Design review: a minibinder against a betaproteobacterial SH3 domain-containing protein

The target was an SH3 domain-containing protein from Betaproteobacteria. Its site consisted of two exposed strand edges and the surface around them, engaged by a 65-residue minibinder.

Target sequence: MKSRVFNFCHWLVPVATALSVTSGAAHADFRQTSADATIAFEGPSAKATRQYLYSRGTPVEVVVQIEGWLKVRDAMGALSWVEKKALTDRTNVQIKSPTADALATPDAASAIVFRAESGVLLTLVTPQPPNAGAWAQVRHRDGQVGFVRMDALFGL

Starting binder sequence: MKVVVYKVPKIKKTLPGGFTVEFKGGKWKLSKDADKVSEEELKKTFEKLQKKVEKPEKQIVTKKQ

Predicted complex (target, then binder):
């Protein structure tokens, strides 16, 4: 009669299971295109139908990985396949809303620094300032900096 | 008020070989006839068109009438 050993094993299993559930899905896998023209395909083959071309620095979300190929989602929700070697670490975000304002501070009442239309590429400022809440600080390639609502951005 | 507005240009063009390209929302959409063109020819064609996209992004300024 060794019920104490059974109770230890039973007790530990539930604790371990609870810890593993919450940590694994916090962030999407964002990368960006590294070349001036990146071909996106209907399937994971260089002989598949070509659907799109992406400009350099376009952020995409990796949703499936197989050998040499990634299925990716873009800012508009389109799915396609790209070669794994066509992607690099994400440093950009992309405006996904029809328009977005970049503000002087992370506060809806602050002054507008610039506006950007859907598809505009911005560099995510690194490190992000503390206490920005639902705002991300971004820089346009011409040097302007502002805070944009995270829900207007793809790549976060 | 006067605010700089950054835009992505809209381009739609029919190319030699009869396939269409449309730049919208930060990407080029290709018609199926683009599969008749080699990858090298496709990329070479788009190197020139990509410069138009990059150039307007640097020069986008609000135009007030």
């Amino acid at each position: 009669m060794k019920s104490r050993v059974f109770n230890f094993c039973h007790w530990l299993v539930p604790v371990a299971t609870a810890l593993s559930v919450t940590s694994g899905a916090a962030h999407a896998d964002f990368r960006q295109t590294s070349a001036d023209a990146t071909i996106a395909f209907e399937g994971p083959s260089a002989k598949a139908t070509r659907q799109y071309l992406y400009s350099r620095g376009t952020p995409v979300e990796v949703v499936v990985q197989i050998e040499g190929w990634l299925k990716v989602r873009d800012a508009m929700g389109a799915l396609s396949w790209v070669e794994k070697k066509a992607l690099t670490d994400r440093t950009n975000v992309q405006i996904k809303s029809p328009t977005a304002d970049a503000l002087a501070t992370p506060d809806a009442a602050s002054a507008i620094v610039f506006r950007a239309e859907s598809g505009v590429l911005l560099t995510l400022v690194t490190p992000q300032p503390p206490n920005a809440g639902a705002w991300a600080q971004v820089r346009h390639r011409d040097g302007q900096v502002g805070f944009v609502r995270m829900d207007a951005l793809f790549g976060l | 008020m006067k605010v700089v507005v950054y835009k992505v240009p809209k381009i739609k063009k029919t190319l030699p070989g009869g396939f269409t390209v449309e730049f919208k929302g930060g990407k080029w959409k290709l018609s199926k006839d683009a599969d008749k063109v080699s990858e090298e020819e496709l990329k070479k064609t788009f190197e020139k068109l990509q410069k138009k996209v990059e150039k307007p992004e640097k020069q986008i300024v609000t135009k007030k009438q």

In the starting model, the binder's first strand paired with target Arg115 and Glu117, and its fourth strand with target Gln51 and Leu53. Its helices lay against target Thr49, Arg50, Ile39, Leu53 and Ser55. None of these binders was made or assayed, so the structures and binding effects are all predictions. Each mutant was built on and compared with the incumbent, the best design up to that point, and all edits refer to binder positions.

1. Changing Val4 to Lys, Ser38 to Pro and Lys43 to Ile was expected to leave affinity intact. Lys4 kept the backbone hydrogen bond to target Arg115 and added a salt bridge to target Asp142. Position 38 still only grazed target Arg50, and Ile43 rested on target Ile39 as the lysine had. The added charge pair brought no evident benefit in this combination, and the starting design remained the incumbent.

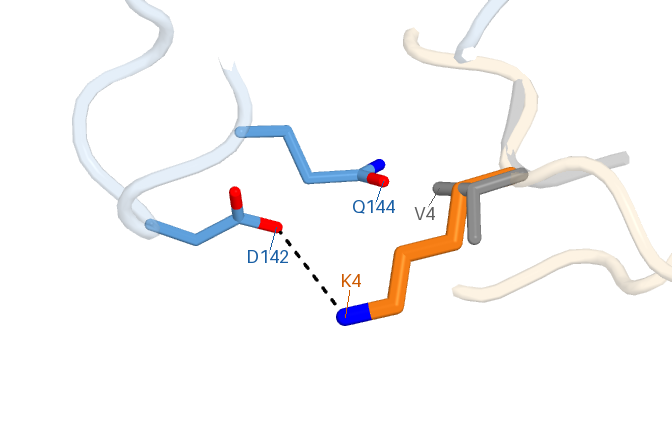
Val4 to Lys, with the old side chain in gray, the new one in orange, and target Asp142 and Gln144 in blue. Throughout, dashed lines are the polar contacts of just the one model drawn; the text goes by what most predictions agree on, which may be fewer bonds.

2. Val4 to Pro gave a mutant predicted to be indistinguishable from the incumbent. Proline preserved the backbone bond to target Arg115 and added contact with target Phe114 and Gln144, while binder Tyr6 lost its hydrogen bond to that glutamine. Gain and loss may have cancelled, and the edit was not kept.

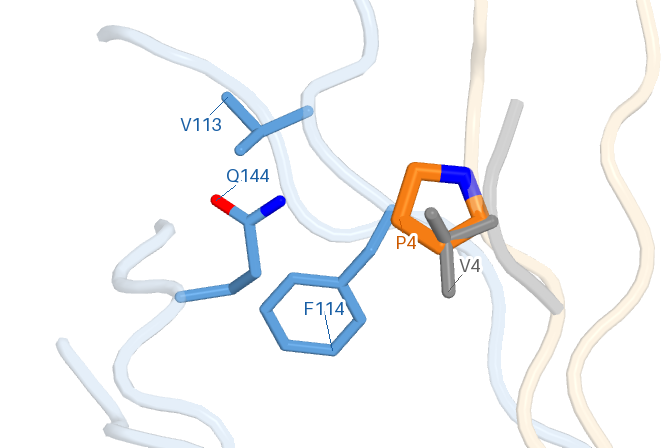
Val4 to Pro, beside target Val113, Phe114 and Gln144.

3. Once Asp35 to Asn was introduced, the binder was modelled as neither tighter nor weaker. Asn35 lost the hydrogen bond to target Thr49 but still lay against it and still bonded to the backbone of target Arg50. Neither the charge nor the lost bond seemed essential. The incumbent stood.

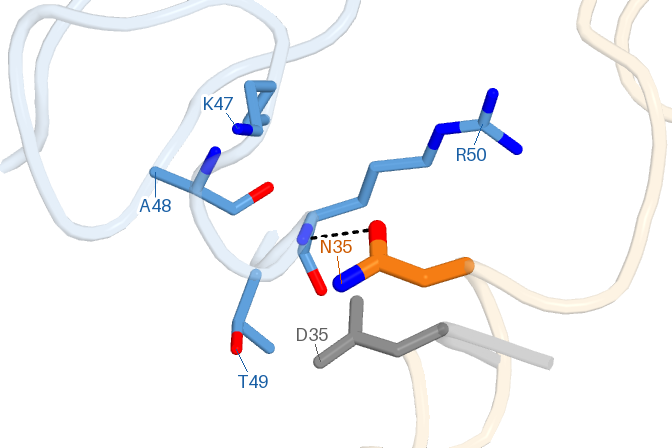
Asp35 to Asn, with target Lys47, Ala48, Thr49 and Arg50.

4. After Val5 to Lys, Phe46 to Ile and Thr62 to Glu, computed affinity was about the same. Lys5 stayed against target Arg115 and formed a salt bridge with target Glu117. Ile46 met target Leu53 as the aromatic ring had, suggesting that a smaller hydrophobic residue could serve in this setting. Position 62 had no lasting target contact in either form. None of the edits was retained.

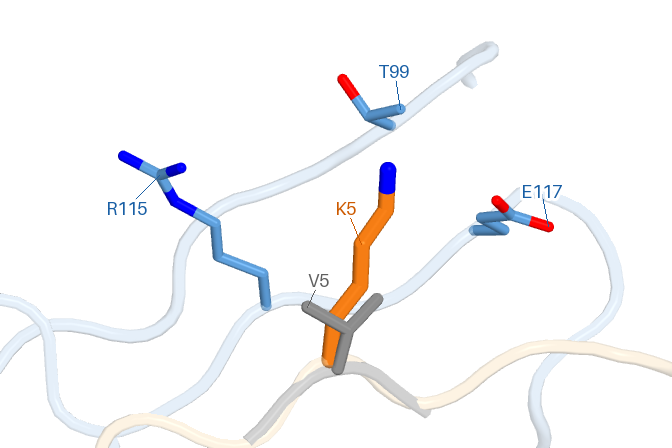
Val5 to Lys, near target Thr99, Arg115 and Glu117.

5. In the mutant combining Val4 to Pro with Phe23 to Tyr, predicted recognition of the target roughly equalled the incumbent's. Pro4 again gained contact with target Phe114 and Gln144 as the hydrogen bond from binder Tyr6 to the latter disappeared. Binder Phe23 had only brushed target Ser55, so Tyr23 gave up little by having no stable contact. Both edits were dropped.

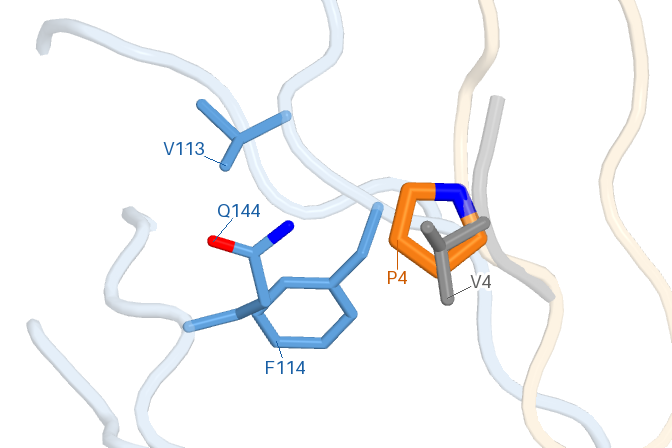
Val4 to Pro, shown with target Val113, Phe114 and Gln144.

6. Changing Lys27 to Val and Leu30 to Val was expected to preserve affinity. Val27 lost the salt bridge to target Asp74 but remained against target Tyr52 and Tyr54. Val30 no longer reached target Tyr52 or Leu53, though it kept its backbone bond to target Gln51. Binder Gln50 also lost its hydrogen bond to target Ser55. Tolerance of these losses suggested that the fourth strand relied heavily on backbone pairing. The incumbent was unchanged.

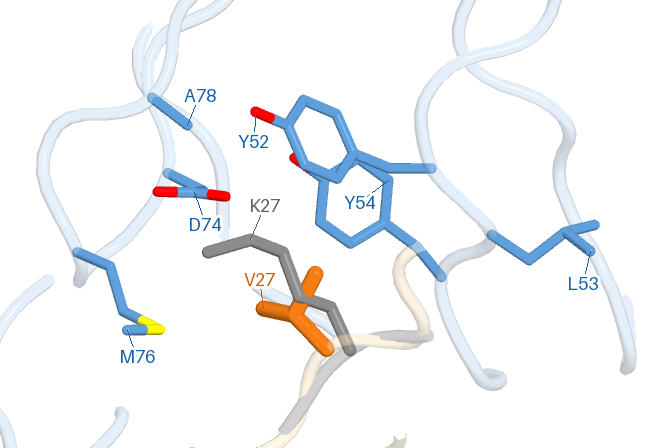
Lys27 to Val, among target residues including Tyr52, Tyr54 and Asp74.

7. Met1 to Ser produced no clear difference from the incumbent in predicted binding. Neither residue held a consistent contact with the target in this comparison, and methionine stayed.

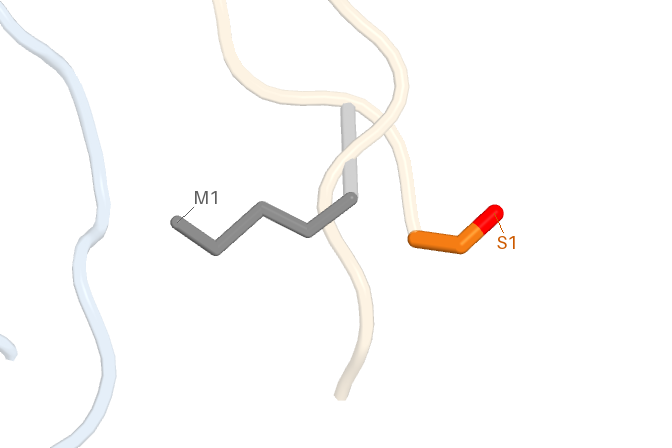
Met1 to Ser, with the old binder overlaid on the new pose and no target residue near enough to draw.

8. With Gly26 to Leu in place, modelled binding became neither tighter nor weaker. Glycine had only skimmed the surface, whereas leucine settled against target Ala75, Met76 and Gln94. Elsewhere, binder Gln50 gained contact with target Asp36, and binder Glu39 approached the similarly charged target Glu83. That repulsion may have offset the added packing, or the patch may have offered little. The edit was set aside.

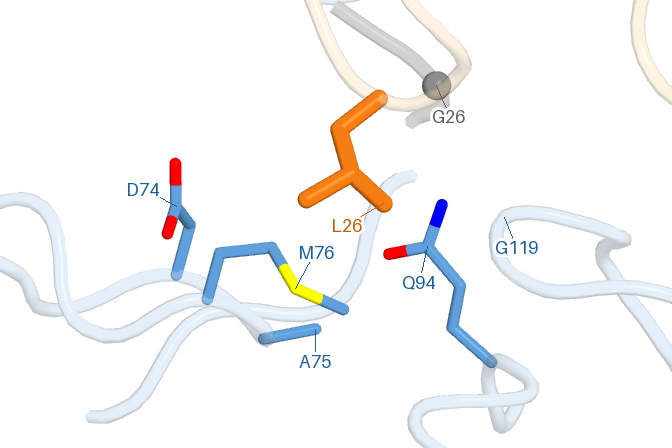
Gly26 to Leu, with target Asp74, Ala75, Met76, Gln94 and Gly119.

9. After Val8 to Met and Lys63 to Val, predicted affinity was higher. Met8 kept valine's contacts with target Gly119 and Val120 and added a backbone hydrogen bond to target Glu117, plausibly securing the end of the strand pairing. Position 63 had no persistent target contact before or after. The contacts therefore pointed to position 8, but neither edit was tried alone. This mutant became the incumbent.

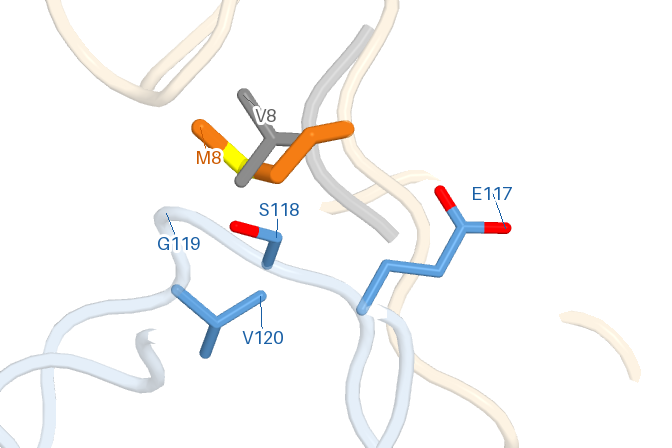
Val8 to Met, with the old binder overlaid on the new pose, beside target Glu117, Ser118, Gly119 and Val120.

10. In the Leu42 to Arg mutant, computed recognition of the target improved over the incumbent's. Leucine had touched target Arg50 and Leu53, while arginine kept only the Arg50 contact and put like charges together, which did not explain a gain. Its neighbors shifted, however: binder Phe46 reached target Ile39, and binder Gln50 reached target Ala37 and Leu53. This closer seating of the second helix may have outweighed both the repulsion and the loss of binder Leu30's contact with target Leu53 and binder Val37's backbone bond to target Arg50. Arg42 was carried forward.

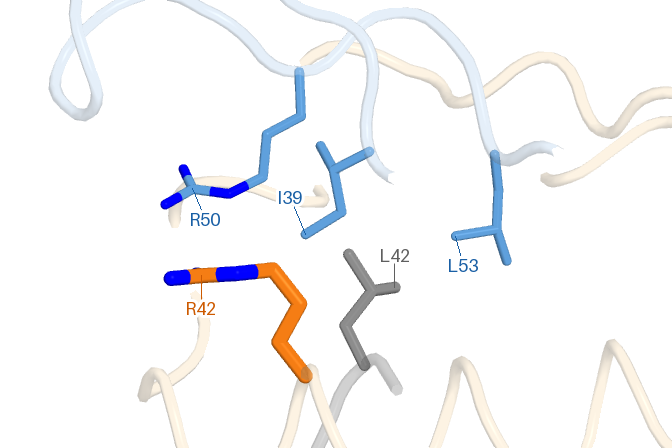
Leu42 to Arg, with target Ile39, Arg50 and Leu53.

11. Changing Phe46 to Ile and Gln50 to Asn was expected to lower affinity sharply. Ile46 held on to target Leu53 but lost target Ile39. Binder Gln50 had hydrogen-bonded to target Ser55 and to the backbone of target Asp36 and Tyr54. Asparagine, one methylene shorter, made none of those bonds and scarcely reached the surface. Binder Glu54 also drew near the acidic target Asp36. Since Ile46 had been tolerated in mutant 4, suspicion fell on Asn50 or on shortening both residues with Arg42 present, but the effects were not separated. Both edits were rejected.

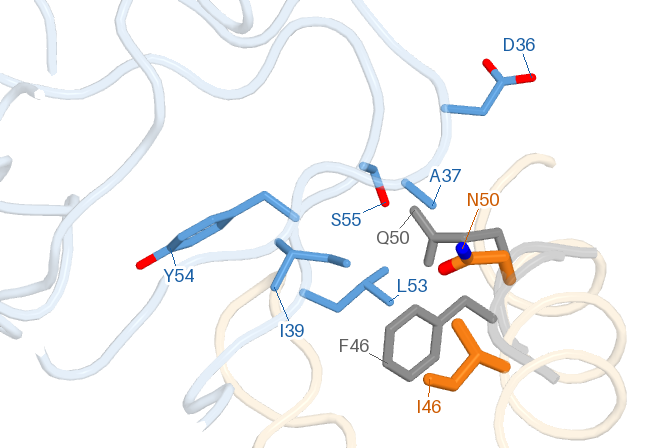
Gln50 to Asn and Phe46 to Ile, with target Asp36, Ala37, Ile39, Leu53, Tyr54 and Ser55.

12. Arg42 to Leu, Phe46 to Val and Pro56 to Leu gave a mutant predicted to bind more tightly than the incumbent. Restoring Leu42 removed the positive charge beside target Arg50, and the leucine now covered target Ile39, leaving Val46 on target Leu53. Binder Ala34 and Val37 regained backbone hydrogen bonds to target Arg50, although binder Asp35 lost a salt bridge to it. Pro56 had lain against target His140 and Arg141, whereas Leu56 made no sustained contact. Leu42 and Val46 may have fitted the hydrophobic patch better as a pair, but no single edit could be credited. All three entered the incumbent.

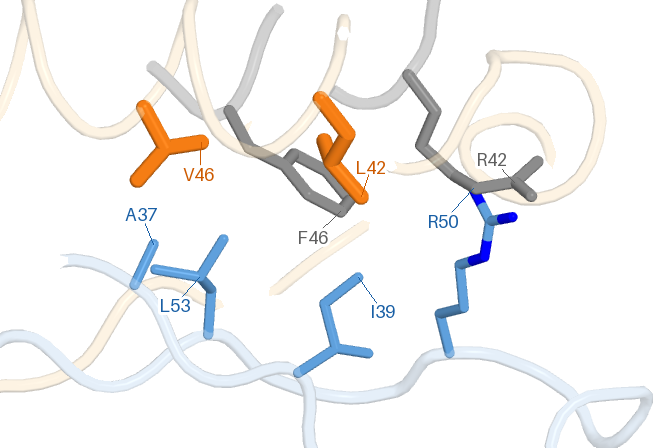
Phe46 to Val and Arg42 to Leu, with target Ala37, Ile39, Arg50 and Leu53.

13. Once Lys29 to Arg and Glu57 to Asp were introduced, the design was predicted to be a weaker binder. Arg29 leaned on target Tyr52 just as lysine had. Asp57 kept the salt bridge to target Arg141 but lost the hydrogen bond to target His140. Binder Tyr6 and Lys58 also lost packing against target Gln144 and Asp142, respectively. Aspartate's shorter reach was the likelier cause, though it was not isolated. The incumbent stood.

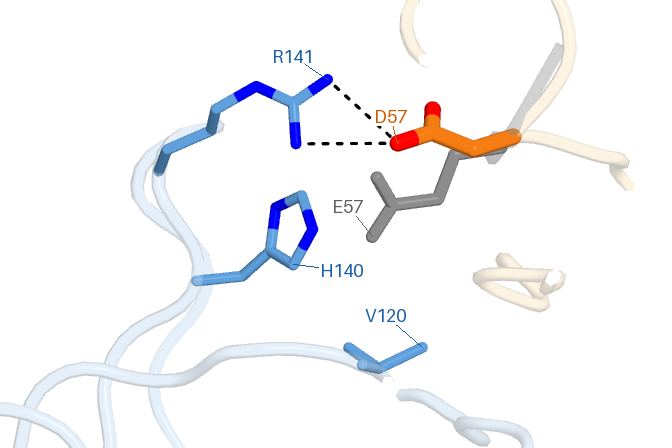
Glu57 to Asp, near target Val120, His140 and Arg141.

14. After Val5 to Ile, modelled affinity was essentially the same. Despite its larger size, isoleucine touched target Arg115 more lightly than valine had, suggesting that this side-chain contact mattered little. Valine was retained.

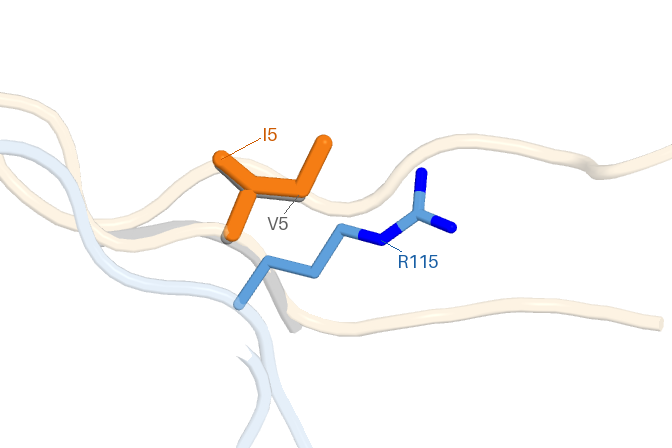
Val5 to Ile, beside target Arg115.

15. In the mutant carrying Met1 to Gln and Met8 to Ser, predicted recognition was on a par with the incumbent's. Met1 by now rested on target Ile112, which Gln1 only grazed. Ser8 gave up the packing against target Gly119 and Val120, but kept the backbone bond to target Glu117 and added a hydrogen bond to the backbone of target Ser118. Methionine's bulk thus appeared replaceable at position 8. Neither edit was adopted.

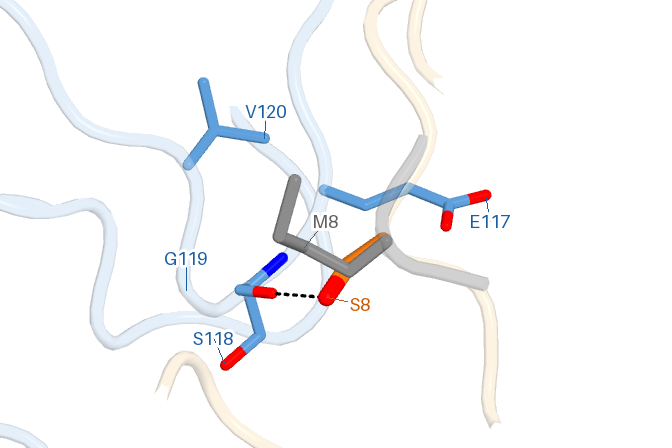
Met8 to Ser, with target Glu117, Ser118, Gly119 and Val120.

16. Lys13 to Met was expected to leave affinity intact. This position in the binder's second strand had no regular contact with the target as either residue, and lysine stayed.

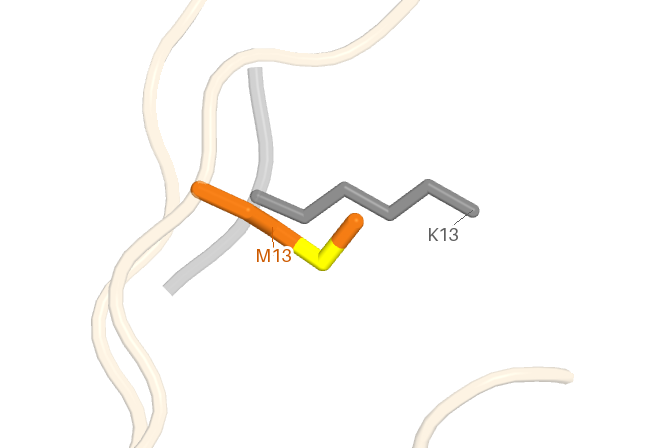
Lys13 to Met, with no target residue close enough to show.

17. Gln65 to Arg yielded a mutant whose predicted binding could not be told apart from the incumbent's. The C-terminal residue did not engage the target stably before or after, and the edit was not kept.

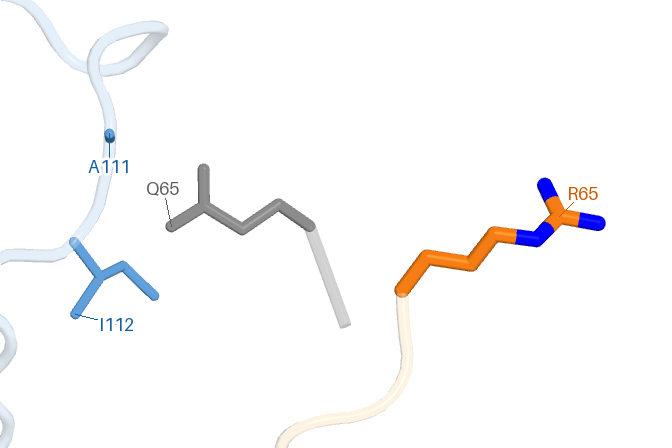
Gln65 to Arg, with target Ala111 and Ile112.

18. With Met8 to Asp, Asp35 to Asn and Gln50 to Thr introduced, computed binding was neither tighter nor weaker. Asp8 retained only the backbone bond to target Glu117, and Thr50 made just glancing contact with target Ser55. Asn35 added a hydrogen bond to the backbone of target Ala48 and packing against target Arg50, perhaps compensating. Binder Gln50 merely rested on target Ser55 in this incumbent, which may explain why replacing it was tolerated here, in contrast to mutant 11. The edits were not carried forward.

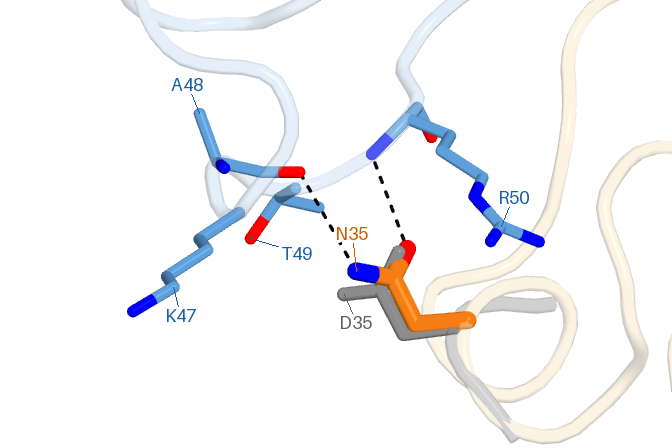
Asp35 to Asn, beside target Lys47, Ala48, Thr49 and Arg50.

The best design overall was mutant 12, which ranked far above the start in predicted binding and had a confidently modelled interface. It differed from the start by Val8 to Met, Phe46 to Val, Pro56 to Leu and Lys63 to Val.

Final binder sequence: MKVVVYKMPKIKKTLPGGFTVEFKGGKWKLSKDADKVSEEELKKTVEKLQKKVEKLEKQIVTVKQ

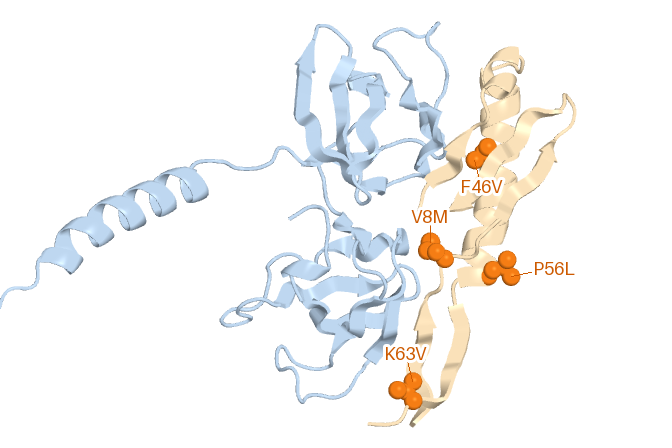
The final complex, with the target in pale blue, the binder in pale orange and the side chains that differ from the start as orange spheres.

The predictions favored a binder that paired with both of the target's strand edges. Binder positions 4, 6 and 8 made backbone bonds along target Arg115 to Glu117, and positions 28 and 30 did so with target Leu53 and Gln51. The aromatic binder residues Tyr6, set among target Phe114, Val120 and His140, and Trp28, against target Leu53, looked central but were never varied. Binder position 8 accepted Met, Ser or Asp, each keeping the backbone bond to target Glu117. Mutants with extra salt bridges from binder positions 4 or 5, or extra bulk at 26, showed no predicted gain.

On the binder's second helix, the predictions favored aliphatic residues at 42 and 46 over target Ile39 and Leu53, with the backbone at binder positions 34 and 37 bonding to target Arg50. Binder Arg42 had been preferred to leucine alongside Phe46, so these positions are best judged together. The models also favored keeping long polar side chains: binder Gln50 near target Ser55, though threonine was tolerated in the final setting, and binder Glu57 at target His140 and Arg141. The changes to avoid were those that shortened them in the two mutants predicted to bind more weakly, Asn50 together with Ile46 and Asp57 together with Arg29.